Client: The target is the UPF0250 protein HMPREF1052_1112 from Pasteurellaceae.

Target sequence: MATEQDFEKLKEVMEFPAKMTFKVAGINREGLAADLVAVVQQYLKGDYTPRETKSSKGTYNSVSIDIVAENFDQVETLYKELAKVDGVKLVI

Starting minibinder: DESLFDDLIFLFVEVIEAAEKGDEKSKKSIKKSVDKLMKAVKAAGEQGEVDEPTVLFFILKILKFLN

Predicted complex (target, then binder):
Amino acid sequence: MATEQDFEKLKEVMEFPAKMTFKVAGINREGLAADLVAVVQQYLKGDYTPRETKSSKGTYNSVSIDIVAENFDQVETLYKELAKVDGVKLVI
Amino acid sequence: DESLFDDLIFLFVEVIEAAEKGDEKSKKSIKKSVDKLMKAVKAAGEQGEVDEPTVLFFILKILKFLN
Repeated sequence: MATEQDFEKLKEVMEFPAKMTFKVAGINREGLAADLVAVVQQYLKGDYTPRETKSSKGTYNSVSIDIVAENFDQVETLYKELAKVDGVKLVI
Repeated sequence: DESLFDDLIFLFVEVIEAAEKGDEKSKKSIKKSVDKLMKAVKAAGEQGEVDEPTVLFFILKILKFLN
């Protein structure tokens, strides 16, 4: 999970509105991508088409979600909330 | 290619999982994997394969992991 210092550094280099991709790695389970999209929808209304990649052994799934963030508070909130979804191991 | 960057994310997940187990045999392998991971993430950023904020955040997470 990112620390407050990590968020401060990221905030310094970002300009808004920002097109960005959240990459979320988690266990390969049914509903992972849908659960992640639901979290994004809570904070950023829109239509999202997640992209999925399986690890070579199929243990993990990487779910990529493109957003347009209007401010850094949205970015920070999504990093924190996406990390709470069941089965998530890493949010980048 | 996005799928190649996803492979780096999976490598980092594997590294984190290995470190959590605390296996002494894994410590040397973890350090080697982290070095490889850092080089690859920086290269992906230089080639423009992913957003600069994504690359920075990935590097920050790797550095935090090492700390």

Consultant: All structures and binding effects here are inferred by computation rather than observed.

Client: Is the binder variant with I9->L and K61->A something I'd regret ordering?

Consultant: Probably; predicted binding gets worse. Binder position 9 trades the target's K23 for its A25, L90 and I92. Binder K61 lies against target L90 and I92, whereas alanine only grazes I92, and binder F57 also loses target F7. The lost packing may outweigh the gain.

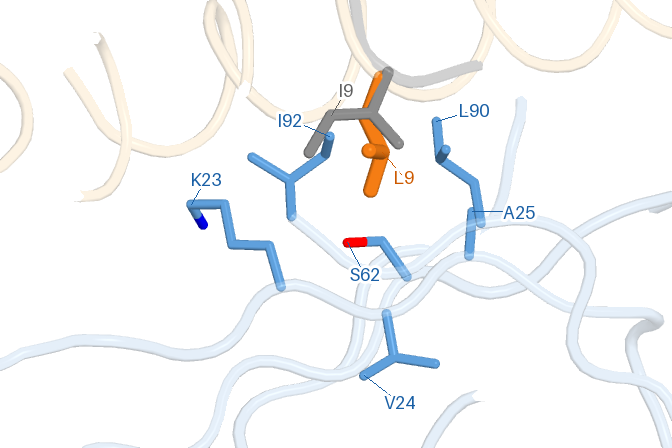
I9->L near target K23, A25, L90 and I92, with the old side chain gray, the new one orange and target residues blue. In every panel, a dashed line is a polar contact in that particular model; some don't hold up in repeat predictions, and the text doesn't count them.

Client: Should I expect F57->D with F58->Y to boost binding?

Consultant: No, expect a steep decline. Binder F57 nestles among target A2, F7, L10, Y79 and I92, and binder F58 also meets I92. The variant cannot be placed reliably, plausibly because burying a charged aspartate in that greasy patch is costly.

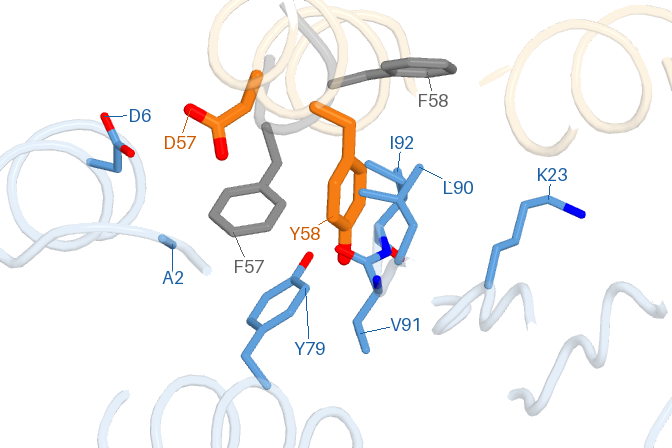
F57->D and F58->Y laid onto the earlier design's pose, near target A2, Y79 and I92.

Client: Is binding gained or reduced with F57->M, F58->L and K64->R?

Consultant: Greatly reduced, in the prediction. Methionine keeps target L10, Y79 and I92 but loses A2 and F7. Leucine still meets target I92, and arginine adds a hydrogen bond to the backbone of target M1. These modest changes don't explain so large a drop.

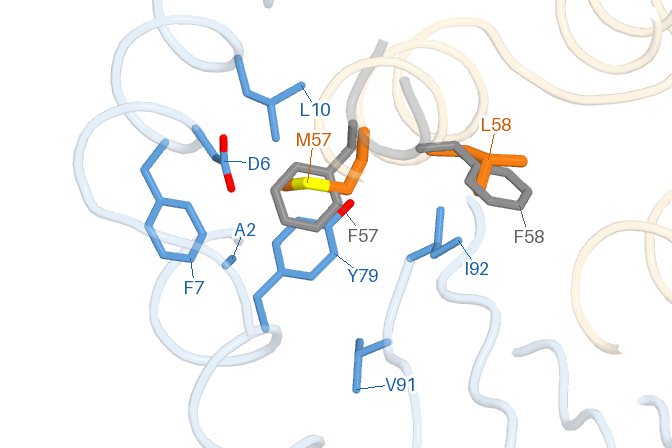
F57->M and F58->L beside target F7, L10, Y79 and I92.

Client: Do D6->E, E14->D and K61->L weaken or strengthen binding?

Consultant: They weaken predicted binding sharply, leaving no dependable pose. Binder D6 forms a salt bridge with target K23 and hydrogen bonds with T53 and S62, an arrangement the longer glutamate may not fit. Binder E14 hardly reaches the target, but replacing K61 could also disturb packing on target L90 and I92.

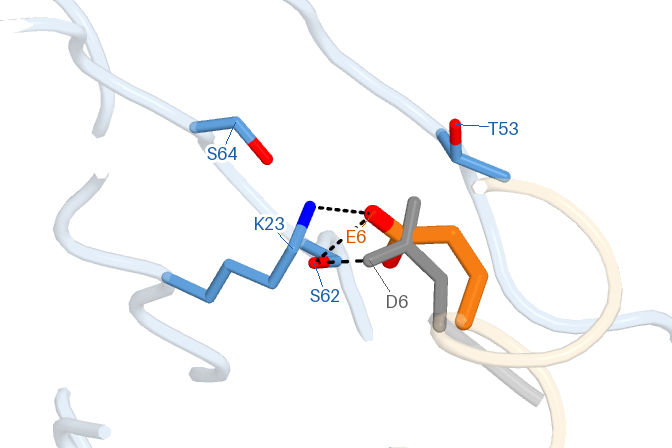
D6->E among target K23, T53, S62 and S64.

Client: Are E2->A, F12->M and E14->I neutral as far as binding goes?

Consultant: No, they're predicted to be very detrimental, and the binder's placement becomes uncertain. Alanine cannot make binder E2's salt bridges to target K23 and R51, and the F12 ring that rests on target L90 goes too. Either loss could matter.

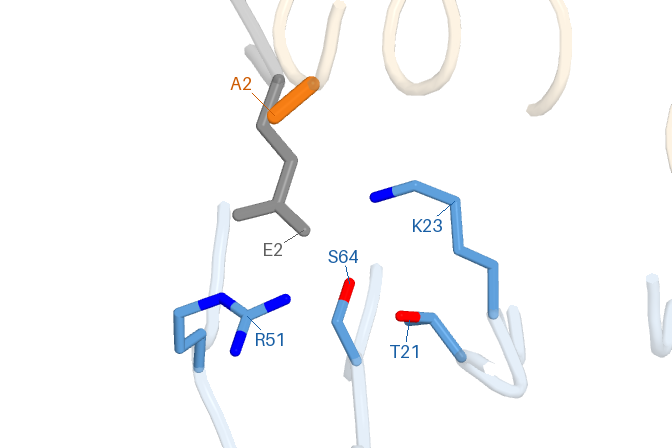
E2->A near target T21, K23 and R51.

Client: Does the variant with F10->M and I16->A still hold onto the target as well as before?

Consultant: No, it's modelled to hold on far less well, with no clear docking position. Binder F10 covers target T53 to S55 and Y60 to S62, while binder I16 skims target L90. A flexible methionine and a small alanine together may leave too little firm packing on the first helix.

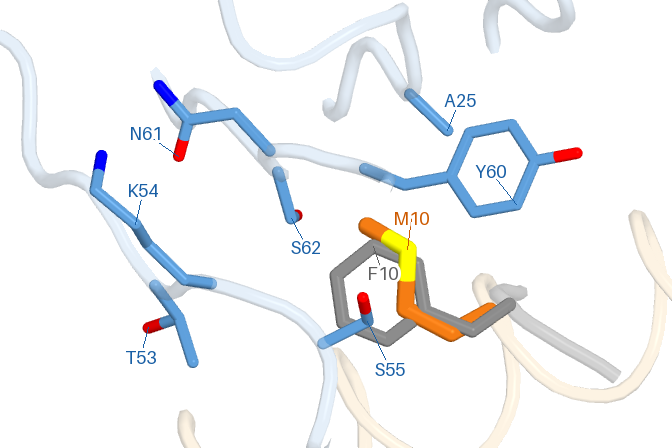
F10->M against target T53, S55, Y60 and S62.

Client: Would I regret ordering F12->N with E14->M?

Consultant: Probably; computed binding gets much worse, and no trustworthy pose emerges. Small, polar asparagine seems a poor substitute for the ring against target L90. Binder E14 only brushes target Y60, though its edit can't be cleared of blame.

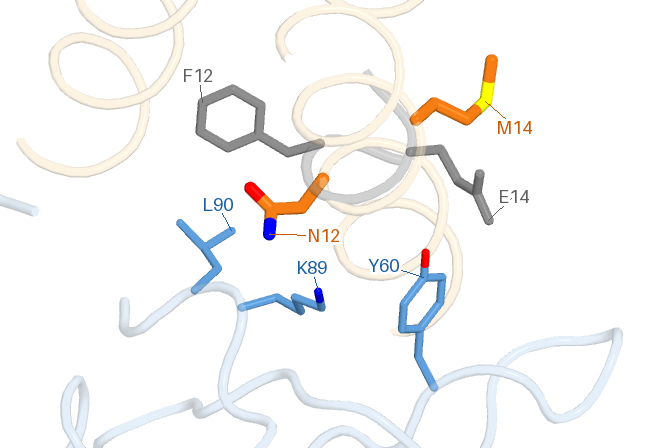
F12->N and E14->M laid onto the earlier design's pose, near target Y60, K89 and L90.

Client: Should I expect E2->Q with D6->L to boost binding?

Consultant: No, expect a large decline. The new contacts are uncertain, but both edits remove acids that pair with target K23, and binder E2 also pairs with target R51. This basic patch probably favors negative charge, which neither glutamine nor leucine supplies.

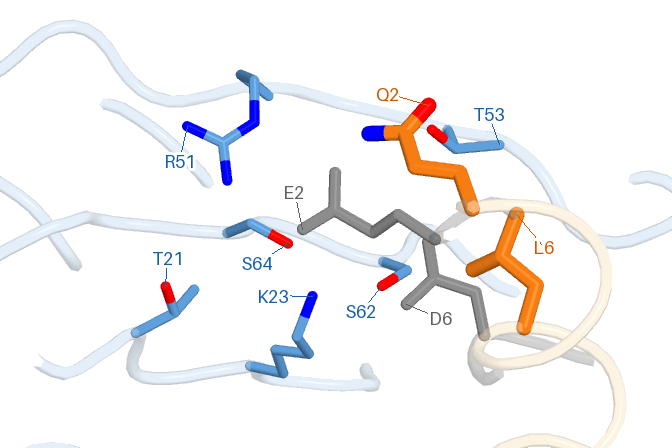
E2->Q and D6->L facing target K23, R51, T53 and S62.

Client: Is binding gained or reduced with E2->I, D6->E and E14->P?

Consultant: Heavily reduced, by prediction, with no settled pose. Isoleucine cannot form salt bridges with target K23 and R51, glutamate may overshoot target T53 and S62, and proline, lacking a backbone amide hydrogen, may distort the binder's first helix. Their effects can't be separated.

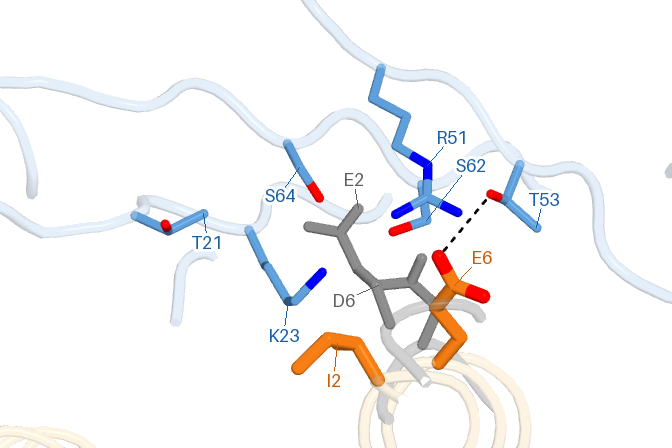
E2->I and D6->E beside target K23, R51, T53 and S62.

Client: Do E17->D, L56->K and F57->L weaken or strengthen binding?

Consultant: They weaken it in the model. Binder D17 keeps the salt bridge to target K89 and adds a hydrogen bond to Y60. However, lysine gives up binder L56's packing on target L10 and V13, and leucine at 57 merely grazes target Y79. The polar gains apparently can't repay the third helix's lost hydrophobic contact.

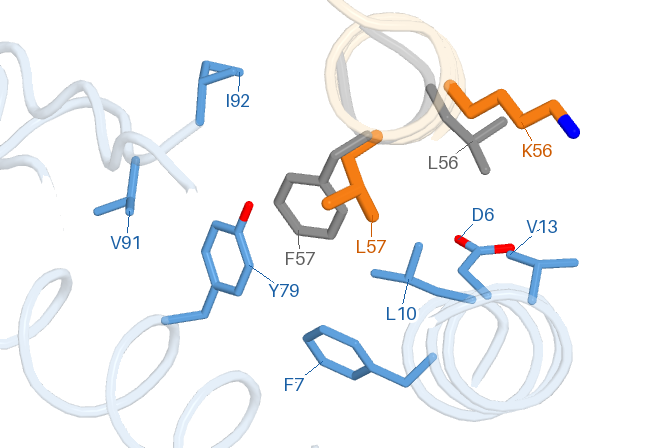
L56->K and F57->L near target L10, V13, Y79 and I92.

Client: Is F57->L with F58->Y a neutral change for binding?

Consultant: No, it's computed to be highly detrimental, and the pose is unreliable. Leucine may again fall short of the patch around target L10 and Y79, while tyrosine adds a hydroxyl to a ring that sits against nonpolar target I92. The starting design remains the running best.

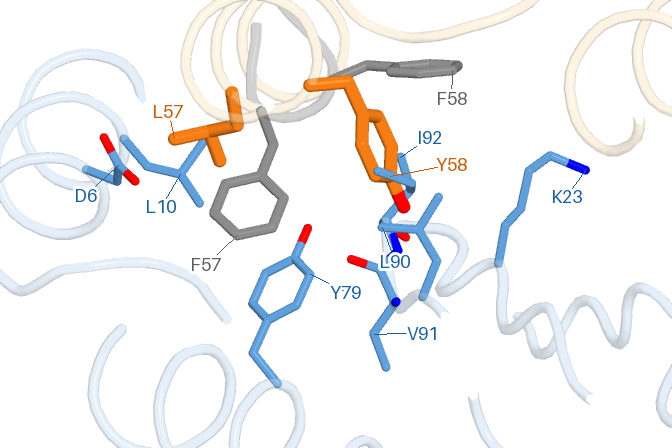
F57->L and F58->Y laid onto the earlier design's pose, near target L10, Y79 and I92.

Client: Does the variant with F10->L, I16->M and K61->N hold on as well as before?

Consultant: Yes, and even better, the prediction says, so it becomes the running best. Leucine keeps most of the old ring's contacts, apart from target K54. Methionine settles against target L90, which isoleucine only skims, and asparagine preserves packing on target L90 and I92. Binder D6 loses its hydrogen bond to target S62. Better coverage of L90 may help, but no edit is isolated.

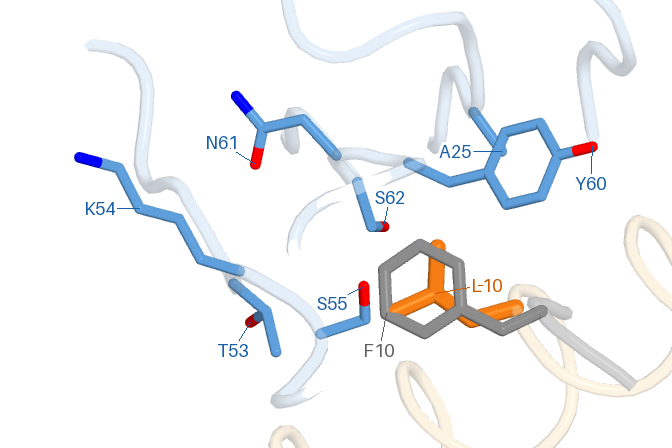
F10->L beside target T53, K54, S55, Y60 and S62.

Client: Would I regret ordering P53->Q and K64->R on top of that?

Consultant: No, predicted binding improves, and both edits carry forward. Binder position 53 keeps target M14 and exchanges target V13 for L10. Where lysine leans on target M1, arginine makes a hydrogen bond to target T3 and a salt bridge to target D6. Its broad, charged tip may suit those polar partners, although glutamine could contribute too.

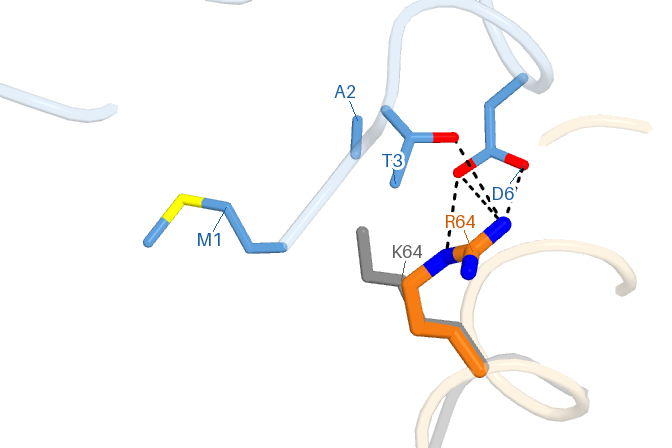
K64->R near target M1, T3 and D6.

Client: Should I expect I9->F with F57->M to boost binding?

Consultant: Yes, a boost is predicted, making this the running best. Binder I9 touches target K23 and I92; phenylalanine also reaches V24, A25, S62 and L90. Methionine retains target L10, Y79 and I92 while releasing A2 and F7. The pose shifts, bringing binder F5 and F12 onto target I92 and taking binder D6 off target T53. The larger ring plausibly fills space over the target's strands, though the gain belongs to the pair.

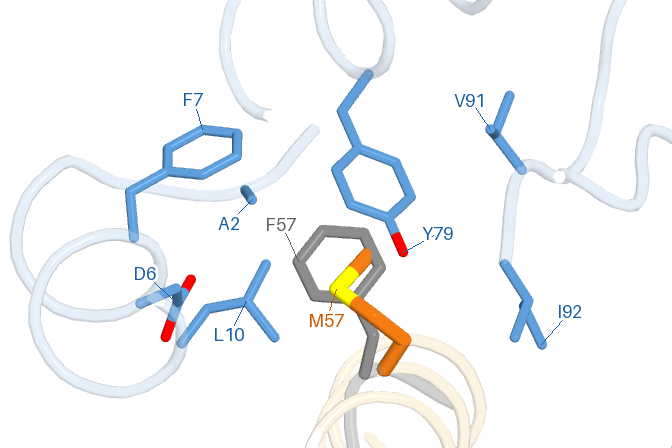
F57->M among target A2, F7, L10, Y79 and I92.

Client: Is binding gained or reduced with D7->F and T54->L?

Consultant: Much reduced in the model, with no convincing placement. Binder D7 has no stable target contact, and binder T54 scarcely reaches target I92. Both become larger and greasier, but the contacts don't explain the drop.

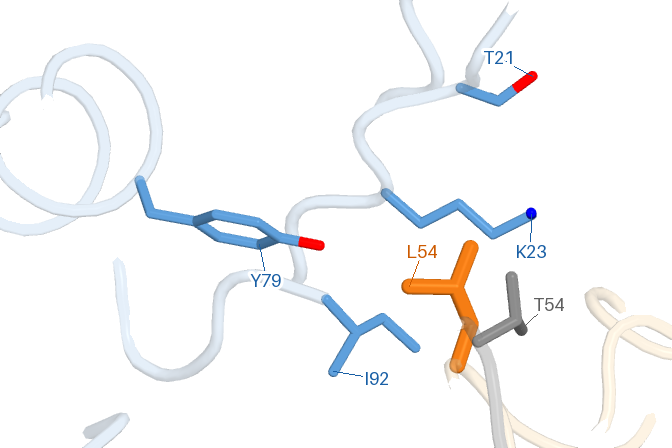
T54->L near target T21, K23, Y79 and I92.

Client: Does M38->L with T54->L weaken or strengthen binding?

Consultant: It weakens predicted binding severely. Binder position 38 stays off the target and position 54 still only brushes target I92, while binder E2 loses its salt bridge to target K23. T54->L is common to this variant and the previous one, so it is a suspect, though the mechanism is unclear.

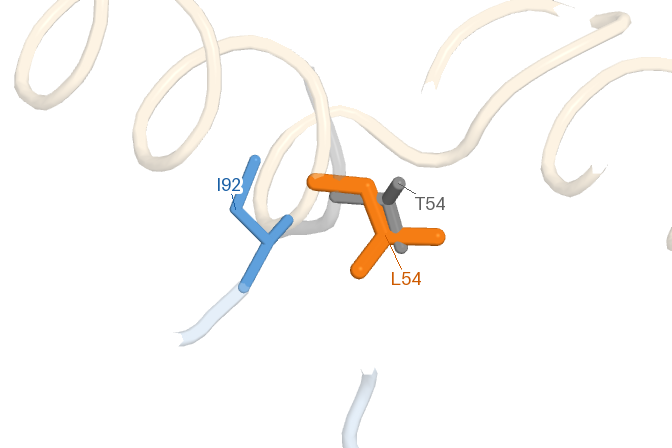
T54->L beside target I92.

Client: Is E20->R with L56->Q neutral as far as binding goes?

Consultant: Yes, about neutral by prediction, so the running best stands. Binder E20 lightly touches target T59 and Y60, whereas arginine sits near the like-charged target K89. Glutamine keeps target L10 but loses V13. As the pose shifts, binder D6 and L10 gain packing along target T53 to S55, while binder F12 loses target I92 and binder E14 loses its hydrogen bonds to target S56. These changes may cancel.

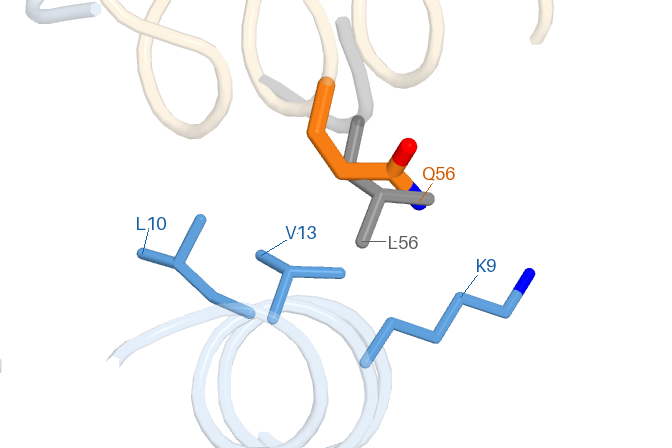
L56->Q near target K9, L10 and V13.

Client: Which design comes out best overall?

Consultant: The one carrying I9->F, F10->L, I16->M, P53->Q, F57->M, K61->N and K64->R. It is predicted to bind far better than the start, with a confidently modelled interface.

Final sequence: DESLFDDLFLLFVEVMEAAEKGDEKSKKSIKKSVDKLMKAVKAAGEQGEVDEQTVLMFILNILRFLN

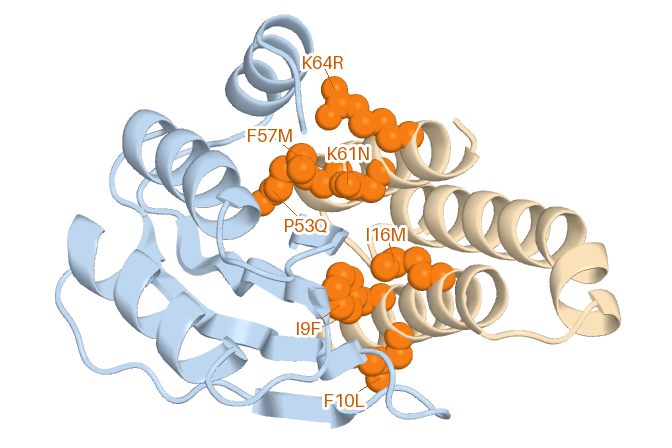
The whole final complex, with the target pale blue, the binder pale orange and side chains that differ from the start as orange spheres.

Client: So what does this target want from a binder?

Consultant: The predictions favor a hydrophobic center with polar edges. On the binder's first helix, that means aromatic F5, F9 and F12 plus M16 over the surface around target L90 and I92, and a nonpolar residue at 10 against target T53. Acids at binder positions 2 and 6 face the basic patch of target K23 and R51. In the final model, binder E14 and E17 form hydrogen bonds with the target loop from S55 to T59.

On the third helix, the favored design has methionine at 57 reaching target L10, Y79 and I92, flanked by binder L56 and F58. Around them are polar side chains that also pack: binder Q53 on target L10 and M14, binder N61 on target L90 and I92, and binder R64 at the target's N-terminus.

The predictions argue against neutralizing binder positions 2 and 6, lengthening the acid at 6, removing the ring at 12 or altering the one at 58, or placing aspartate or leucine at 57 or leucine at 54. Those warnings all come from combined edits, and context matters: F57->M and K64->R appear both in a far worse variant and in the best design.